Side-chain substitutions in a minibinder against FlgN

The site considered here, on the FlgN protein from Acidobacteriota, posed a problem of mixed chemistry. Its helices presented leucine, valine and methionine side chains interspersed with glutamates, aspartates and arginines, so a binder had to cover nonpolar surface while accommodating the charges beside it. All structures and changes in binding described here were computed, and none was measured.

Target sequence: MTADLATALADYRTGMDAELQVLAQLESIATRQHALPHPPPAEVLTSLGLERERHLTALTGLEQQLQPLRALVAAHLELARTLPGFTGVEERHRRAGEYVATIMRLDGESLEALQRADQERRAAAHDLEAGEATLAAYRRVLQQPQPSAGLFNERG

Starting binder sequence: DELDEAIKAIEKDEKELRNSSGGLSPEERFIRRLLKQQIYILNFWKSIQTFAAEAEEDERERRR

Predicted starting complex, target first:
Amino acid sequence: MTADLATALADYRTGMDAELQVLAQLESIATRQHALPHPPPAEVLTSLGLERERHLTALTGLEQQLQPLRALVAAHLELARTLPGFTGVEERHRRAGEYVATIMRLDGESLEALQRADQERRAAAHDLEAGEATLAAYRRVLQQPQPSAGLFNERG
Amino acid sequence: DELDEAIKAIEKDEKELRNSSGGLSPEERFIRRLLKQQIYILNFWKSIQTFAAEAEEDERERRR
């Protein structure tokens, strides 16, 4: 009983170390995304998204292995707290929370920047369309040739 | 509690993009993908937090 729980704690700590490495990679991705000029090229966004999905898949696999160990420790928490490895579990959980908080903040800031840039792009397109309509009306009155709009658009 | 509210708010935003008529722009598809990943990350963190909360609840019940 106690030896089984101690083994579960040790295995859980090892698995958490692997999860912390995955979270560190997700934080690195969030940092790189956050540092990009806005709007970043669509291919860069796609590449970062695919890289992030690989690490989330790894995290999912690790969680499937760790959930039974987490449940075992929770079922015997009073005894687990007396074992020397329990503080190490608490430390790893705190570090995971720090990674999650950083990832969420960086991603939130990136989302706000993308949404702001998209709003400005749509407003500029609307103003250009209104200006083109005004110029077309003016040209029709004065019989001027219609100017080309010359829009650069890259569709992802 | 606060975590549940954050997850719910992000799920609402993701659902609005998922239900958008006319398809999504490349930027909107990326935003939706990132929102789904945020939901996953917060549910991962919630799993760790629920573990601690369940342990405290069990301890209180045993002391009664």
């Amino acid at each position: 009983m106690t030896a089984d729980l101690a083994t579960a704690l040790a295995d859980y700590r090892t698995g958490m170390d692997a999860e912390l490495q995955v979270l560190a990679q997700l934080e690195s991705i969030a940092t790189r995304q956050h540092a990009l000029p806005h709007p970043p090229p669509a291919e860069v966004l796609t590449s970062l998204g695919l890289e992030r999905e690989r690490h989330l898949t790894a995290l999912t696999g690790l969680e499937q292995q760790l959930q039974p160990l987490r449940a075992l420790v929770a079922a015997h928490l009073e005894l687990a707290r007396t074992l020397p490895g329990f503080t190490g579990v608490e430390e790893r959980h705190r570090r995971a929370g720090e990674y999650v908080a950083t990832i969420m903040r960086l991603d939130g800031e990136s989302l706000e920047a993308l949404q702001r840039a998209d709003q400005e792009r749509r407003a500029a397109a609307h103003d250009l369309e209104a200006g083109e309509a005004t110029l077309a009306a003016y040209r029709r009155v004065l019989q001027q040739p219609q100017p080309s709009a010359g829009l650069f658009n890259e569709r992802g | 509690d606060e975590l549940d509210e954050a997850i719910k708010a992000i799920e609402k935003d993701e659902k609005e993009l998922r239900n958008s008529s006319g398809g999504l722009s490349p930027e909107e598809r990326f935003i939706r993908r990132l929102l789904k990943q945020q939901i996953y990350i917060l549910n991962f963190w919630k799993s760790i937090q629920t573990f601690a909360a369940e342990a405290e609840e069990d301890e209180r019940e045993r002391r009664r």

The starting binder lay along the site with its second helix. At one end, its F30, I31 and L34 met the target around L111 and L114. In the middle, its Q37 hydrogen-bonded to target R52, while Y40, I41, F44 and W45 covered a stretch including target L56, L59 and V100. Farther on, its F51 and A55 reached target V73, A74 and L77. Each design was made from, and compared with, the best one so far, termed the current lead.

1. The variant carrying L34I and L35V showed a large predicted loss in affinity. Binder L34 had rested against target D107 and L111, while L35 only grazed L111. No reliable bound arrangement emerged for the variant, so its contacts could not be examined. Both new residues branch at the β-carbon, which may have suited the helix poorly, and neither was kept.

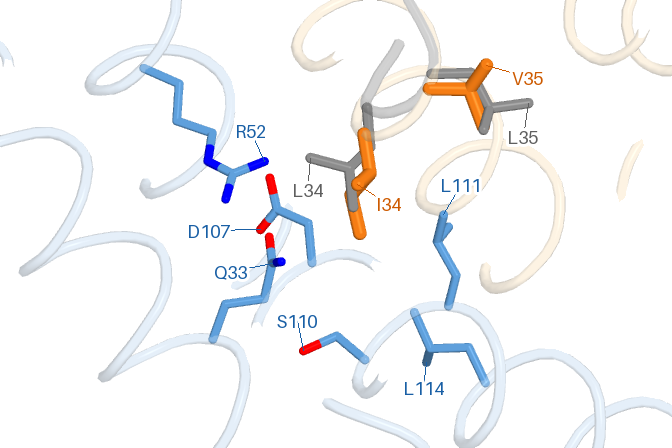
L34I and L35V near target D107, L111 and L114, with old side chains in gray, new ones in orange and target residues in blue. Dashes in these pictures mark polar contacts in a single prediction; the text counts only contacts that most of the models share.

2. Q38K with F51V left predicted affinity about as it was. Lysine lay against target M104 as glutamine had. Valine retained the phenylalanine's contacts with target R70, A74 and H93 but no longer reached V73. An aromatic ring thus appeared dispensable at binder position 51, although the current lead was not replaced.

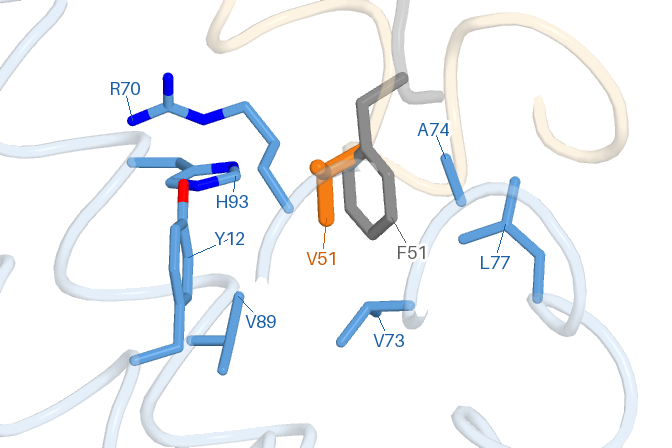
F51V with target R70, V73, A74 and H93.

3. The I31L and F44H changes seemed to hurt modelled binding severely. Binder I31 had covered target L111 and L114, and F44 had lain across target L23, L59, E63 and V100. The variant could not be placed on the target with confidence, leaving no contacts to show which substitution was responsible. Both were discarded.

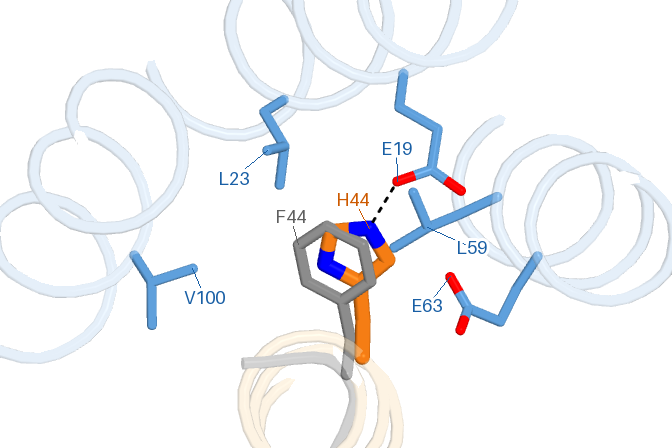
F44H with target L23, L59, E63 and V100.

4. Placed in the current lead, L42V and E59A were predicted to be unfavorable to binding. Valine still touched target M104. Alanine removed a close approach between binder E59 and the like-charged target E78, but also gave up packing against that residue. The binder shifted, and its R33 lost a salt bridge to target E53. These losses may have outweighed any relief of repulsion, and the pair was dropped.

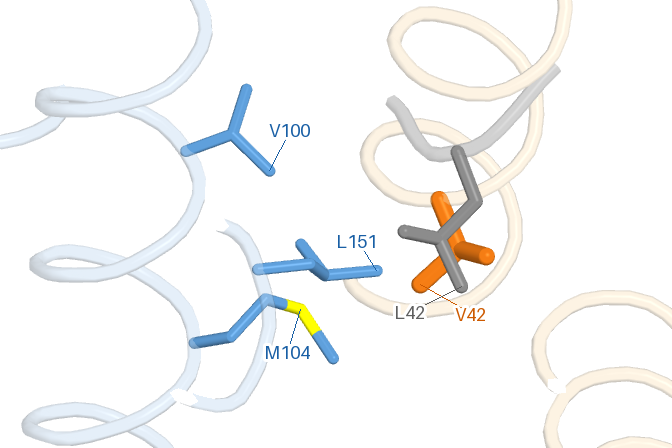
L42V with target V100 and M104.

5. With L35Q and L42R, the modelled complex was about as stable as before. Glutamine made fuller contact with target L111 than leucine had, whereas arginine only brushed target M104. That both binder positions accepted polar residues suggested that they lay at the rim of the interface. The current lead stood.

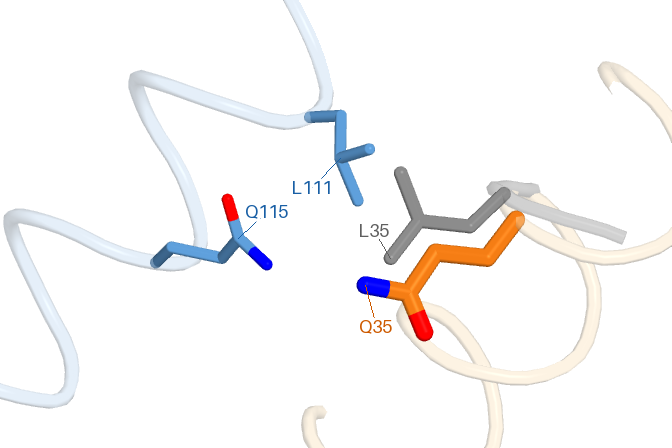
L35Q with target L111 and Q115.

6. The outcome of W45Y and F51I was a predicted gain in binding. Tyrosine preserved the tryptophan's packing on target G97 and V100. Isoleucine kept the phenylalanine's partners and added target F86, perhaps fitting this partly nonpolar patch better. At the far end, binder E27 formed a salt bridge with target R121, though that had also appeared in design 2 without net benefit. Neither substitution could be credited alone, and both entered the current lead.

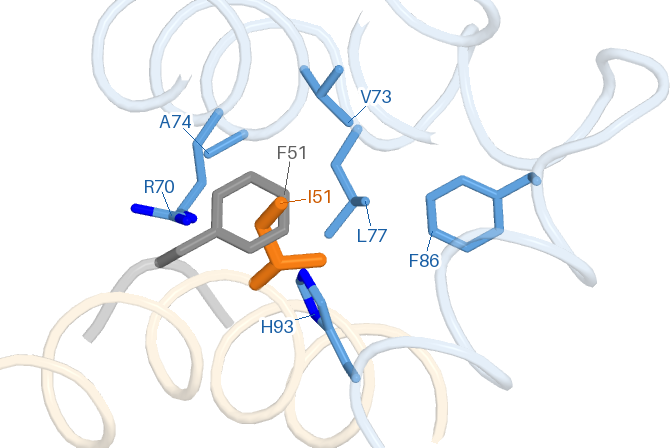
F51I with target R70, V73, A74, F86 and H93.

7. The variant with I48R and R62K suffered a large loss in computed affinity. Arginine at 48 retained the isoleucine's contact with target H93 and formed salt bridges to target E19 and E63, but came close to the positive target R70. Lysine at 62 left the vicinity of target R81 and found no lasting partner. The new ion pairs plausibly failed to repay the cost of confining a charge near R70. The pair was rejected.

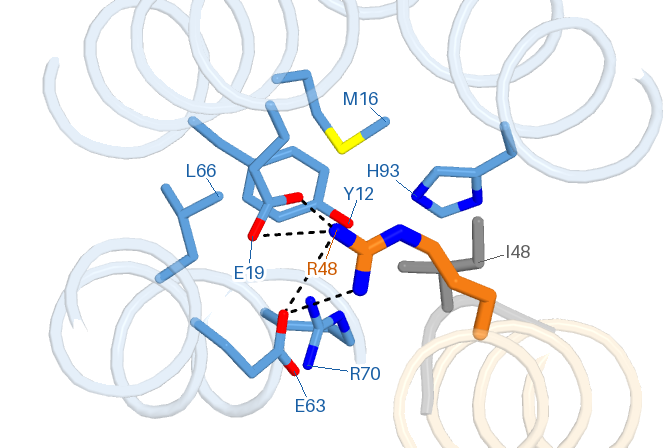
I48R with target E19, E63, R70 and H93.

8. E27D with S47V greatly weakened predicted affinity. Aspartate reproduced the glutamate's contacts, including the salt bridge to target R121. Valine, lacking a hydroxyl, replaced the hydrogen bonds from binder S47 to target E63 and R70 with simple packing on R70. Binder F30 also lost target Q33 and L114. The missing hydrogen bonds offered the likelier explanation, though S47V was not tried alone. Neither change was retained.

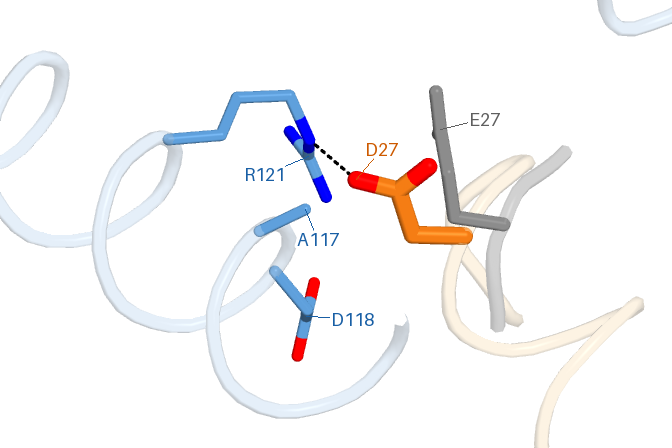
E27D with target D118 and R121.

9. The E28S and A55G changes seemed to do little to modelled binding. Serine gave up the salt bridge from binder E28 to target R122 but also ended its close approach to the negative target D118, effects that may have cancelled. Glycine, like alanine, scarcely reached target L77 and R81. The current lead was unchanged.

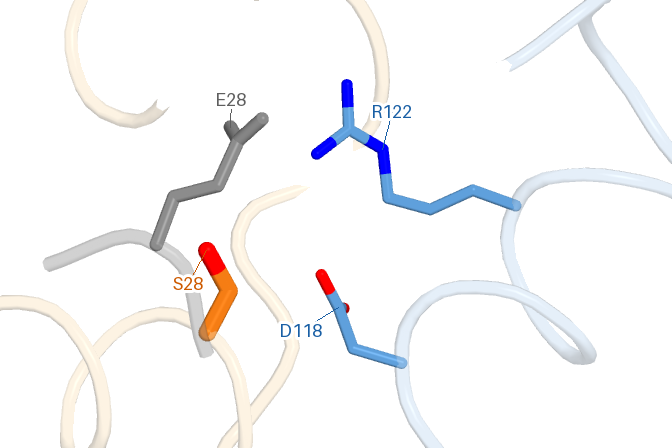
E28S with target D118 and R122.

10. Q37M and F44L together appeared highly unfavorable to predicted binding. Methionine extended the packing at position 37 to target L26 and I103 but could not maintain the glutamine's hydrogen bond to target R52. Of the phenylalanine's partners, leucine kept only target L23. The binder moved, and its E27 parted from target R121. Added nonpolar contact at 37 apparently did not compensate, and both substitutions were set aside.

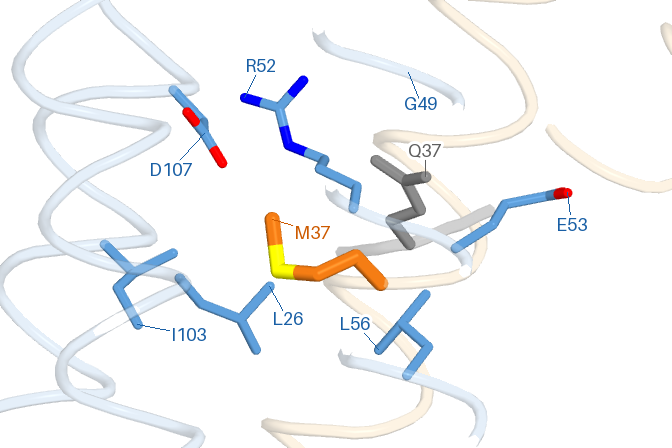
Q37M with target L26, R52, L56 and I103.

11. Once the binder acquired A52Q and A55I, the complex was predicted to be more stable. Binder A52 had made no persistent contact, whereas glutamine hydrogen-bonded to target E90 and H93. Isoleucine at 55 packed against target L77, F86 and E90, and its backbone hydrogen-bonded to target R81. Both longer side chains seemed to reach surface that the alanines had left unused, and they were carried forward together.

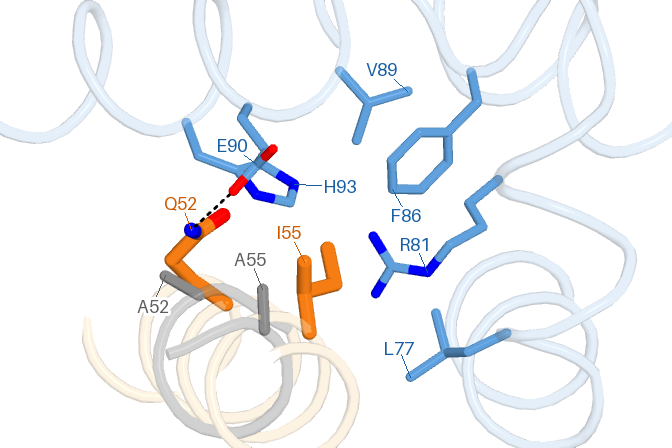
A52Q and A55I with target L77, R81, F86, E90 and H93.

12. L34H and Y45F resulted in a gain in computed binding. Histidine kept the leucine's packing on target D107 and L111, added packing on target R52, and hydrogen-bonded to target Q33 and R52. A polar ring plausibly suited this boundary between charged and nonpolar surface. Phenylalanine covered target G97 and V100 as tyrosine had, suggesting that the hydroxyl was unnecessary. The pair passed into the current lead.

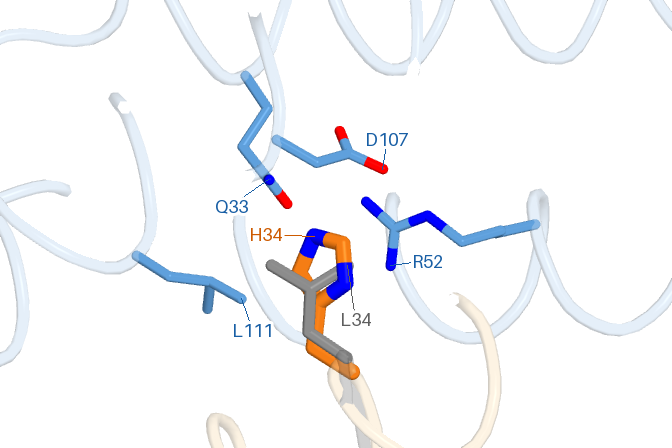
L34H with target Q33, R52, D107 and L111.

13. The variant bearing H34Q and I48M showed a predicted loss in affinity. Glutamine still hydrogen-bonded to target Q33, but exchanged the bond to target R52 for one to D107. Methionine added target A96 to the isoleucine's contacts with M16 and H93. Elsewhere, binder Q37 lost its hydrogen bond to the backbone of target G49, and binder Q52 its bond to target E90. The disturbed polar contacts may have accounted for the loss, and the pair was not adopted.

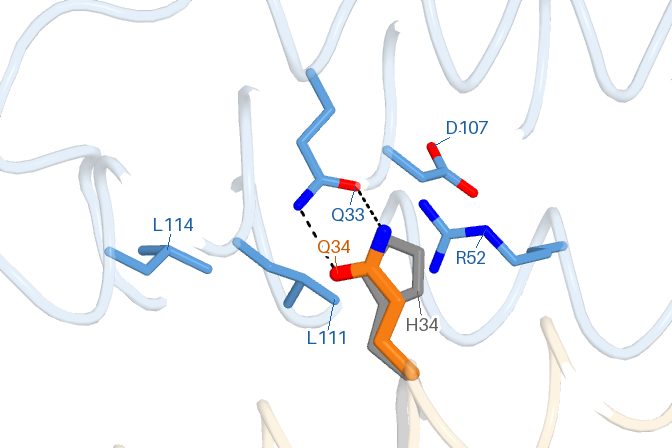
H34Q with target Q33, R52, D107 and L111.

14. R33Y with F44N left computed affinity essentially unaltered. Binder R33 had only skimmed the target, while tyrosine packed on target G49 and hydrogen-bonded to its backbone. Asparagine at 44 stayed against target L59 and E63 but lost E19 and L23. Either the changes offset one another or the large ring mattered less than its contacts implied. The current lead remained in place.

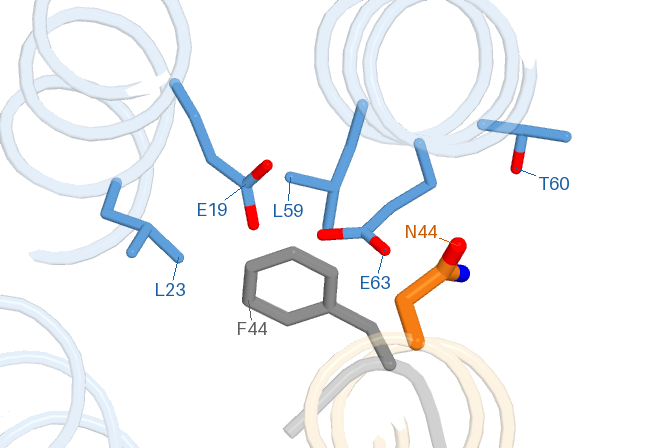
F44N with target E19, L23, L59 and E63.

15. The Q52K and E59D changes seemed to hurt predicted binding. Lysine abandoned the glutamine's hydrogen bonds to target E90 and H93 and made no stable contact of its own. Aspartate at 59 traded proximity to the like-charged target E90 for a salt bridge with target R81. Since that exchange looked favorable, position 52 was the more probable source of the loss. Neither was kept.

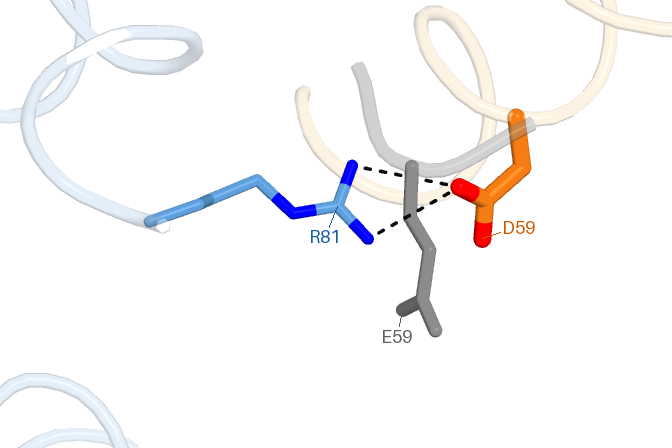
E59D with target R81.

16. Introduced together, Q37E and L42F were strongly unfavorable to modelled binding. Binder Q37 had hydrogen-bonded to target R52, E53 and the backbone of G49. Glutamate formed a salt bridge with R52 but lost the other bonds, presumably because a carboxylate cannot donate hydrogen bonds as an amide does. Phenylalanine lay on target M104 as leucine had. The pair was discarded.

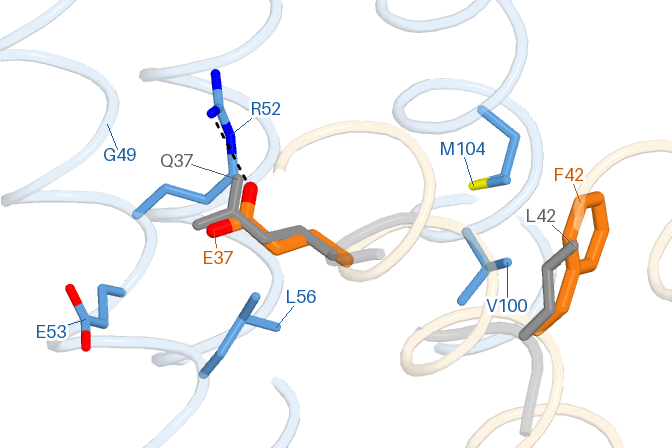
Q37E and L42F with target G49, R52, E53 and M104.

17. With Q52Y and E54Q, the predicted complex became less stable. Tyrosine packed on and hydrogen-bonded to target H93 but lacked the glutamine's bond to target E90. Glutamine at 54 made closer contact with target L77 than glutamate had. Binder I55 meanwhile lost target E90, and binder D58 lost target L77 and its salt bridge to R81. This end of the helix seemed less well seated, and the changes were rejected.

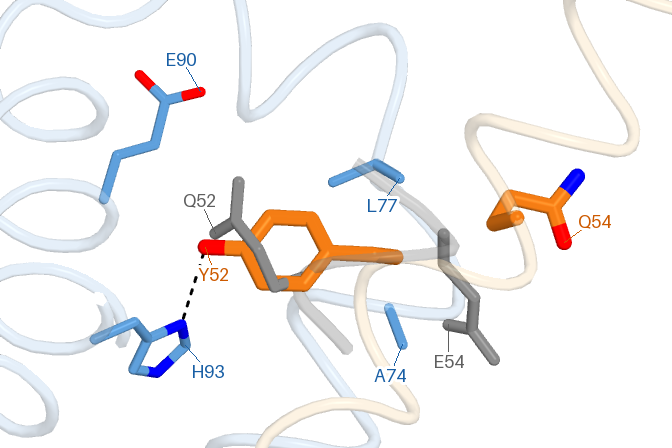
Q52Y and E54Q with target A74, L77, E90 and H93.

18. The outcome of Q37R and Q52L was a large predicted loss of binding. Both binder glutamines had hydrogen-bonded to the target, Q37 around R52 and Q52 at E90 and H93. No trustworthy bound structure was obtained, so any explanation remained conjectural: arginine might have been repelled by target R52, and a leucine side chain cannot form hydrogen bonds. The glutamines were retained.

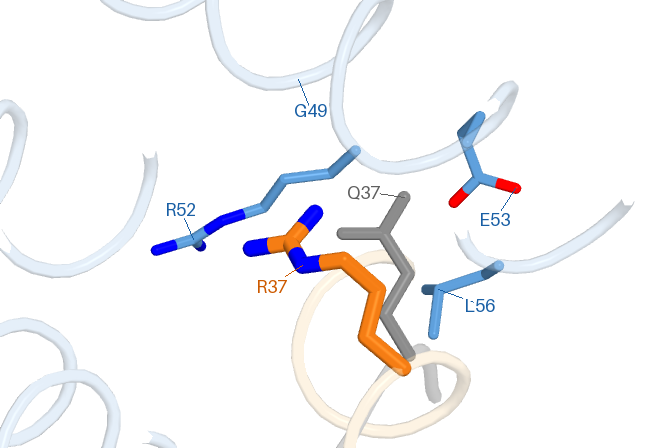
Q37R with target G49, R52, E53 and L56.

19. The variant with F44V and I51V showed no real change in predicted affinity. Valine at 44 kept target L59 and E63, much as asparagine had, while valine at 51 kept target R70 but lost V73 and A74. Binder F30 and Y40 gained packing on target Q33 and L59, respectively, which may have compensated. The current lead was not displaced.

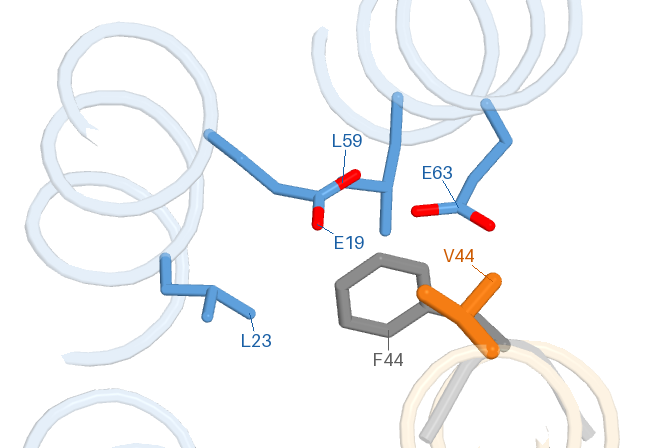
F44V with target E19, L23, L59 and E63.

The best design overall was design 12, which differed from the start by L34H, W45F, F51I, A52Q and A55I. It was predicted to bind far better than the starting binder, and its interface was modelled with confidence.

Final binder sequence: DELDEAIKAIEKDEKELRNSSGGLSPEERFIRRHLKQQIYILNFFKSIQTIQAEIEEDERERRR

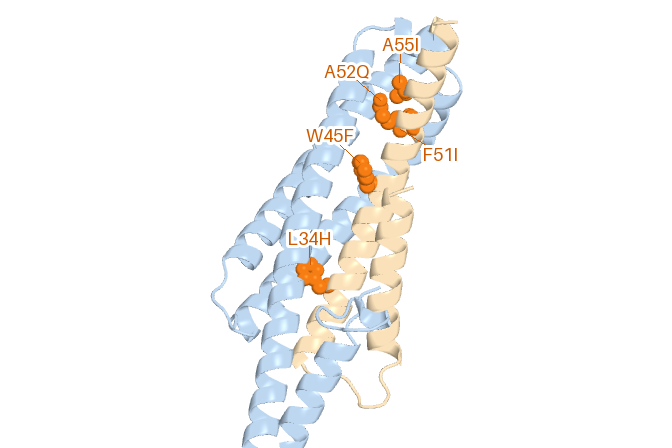
The whole final complex, with the target in pale blue, the binder in pale orange and side chains that differ from the start as orange spheres.

Because substitutions came in pairs, preferences at single positions remained inferences. The predictions favored a helix with a nonpolar face punctuated by uncharged hydrogen-bonding residues. Binder F30 and I31 covered target L114, I41 lay between target L56, V100 and M104, and an aromatic residue at 45 covered target G97 and V100. Isoleucines at 48, 51 and 55 continued this face past target H93, V73 and L77. Among the polar residues, the predictions favored histidine at 34 beside target Q33 and R52, glutamine at 37 among target G49, R52 and E53, serine at 47 between target E63 and R70, and glutamine at 52 against target E90 and H93.

Binder positions 33, 35 and 38 appeared more permissive, and 42 accepted arginine. Position 44 tolerated asparagine and valine, although designs with histidine or leucine there fared very poorly, possibly through their partner substitutions. The predictions argued most consistently against replacing either glutamine at 37 or 52, and also against valine at 47, arginine at 48 and β-branched residues at 34 and 35 together. New salt bridges gave no assurance of better predicted binding where they displaced hydrogen bonds or brought like charges together.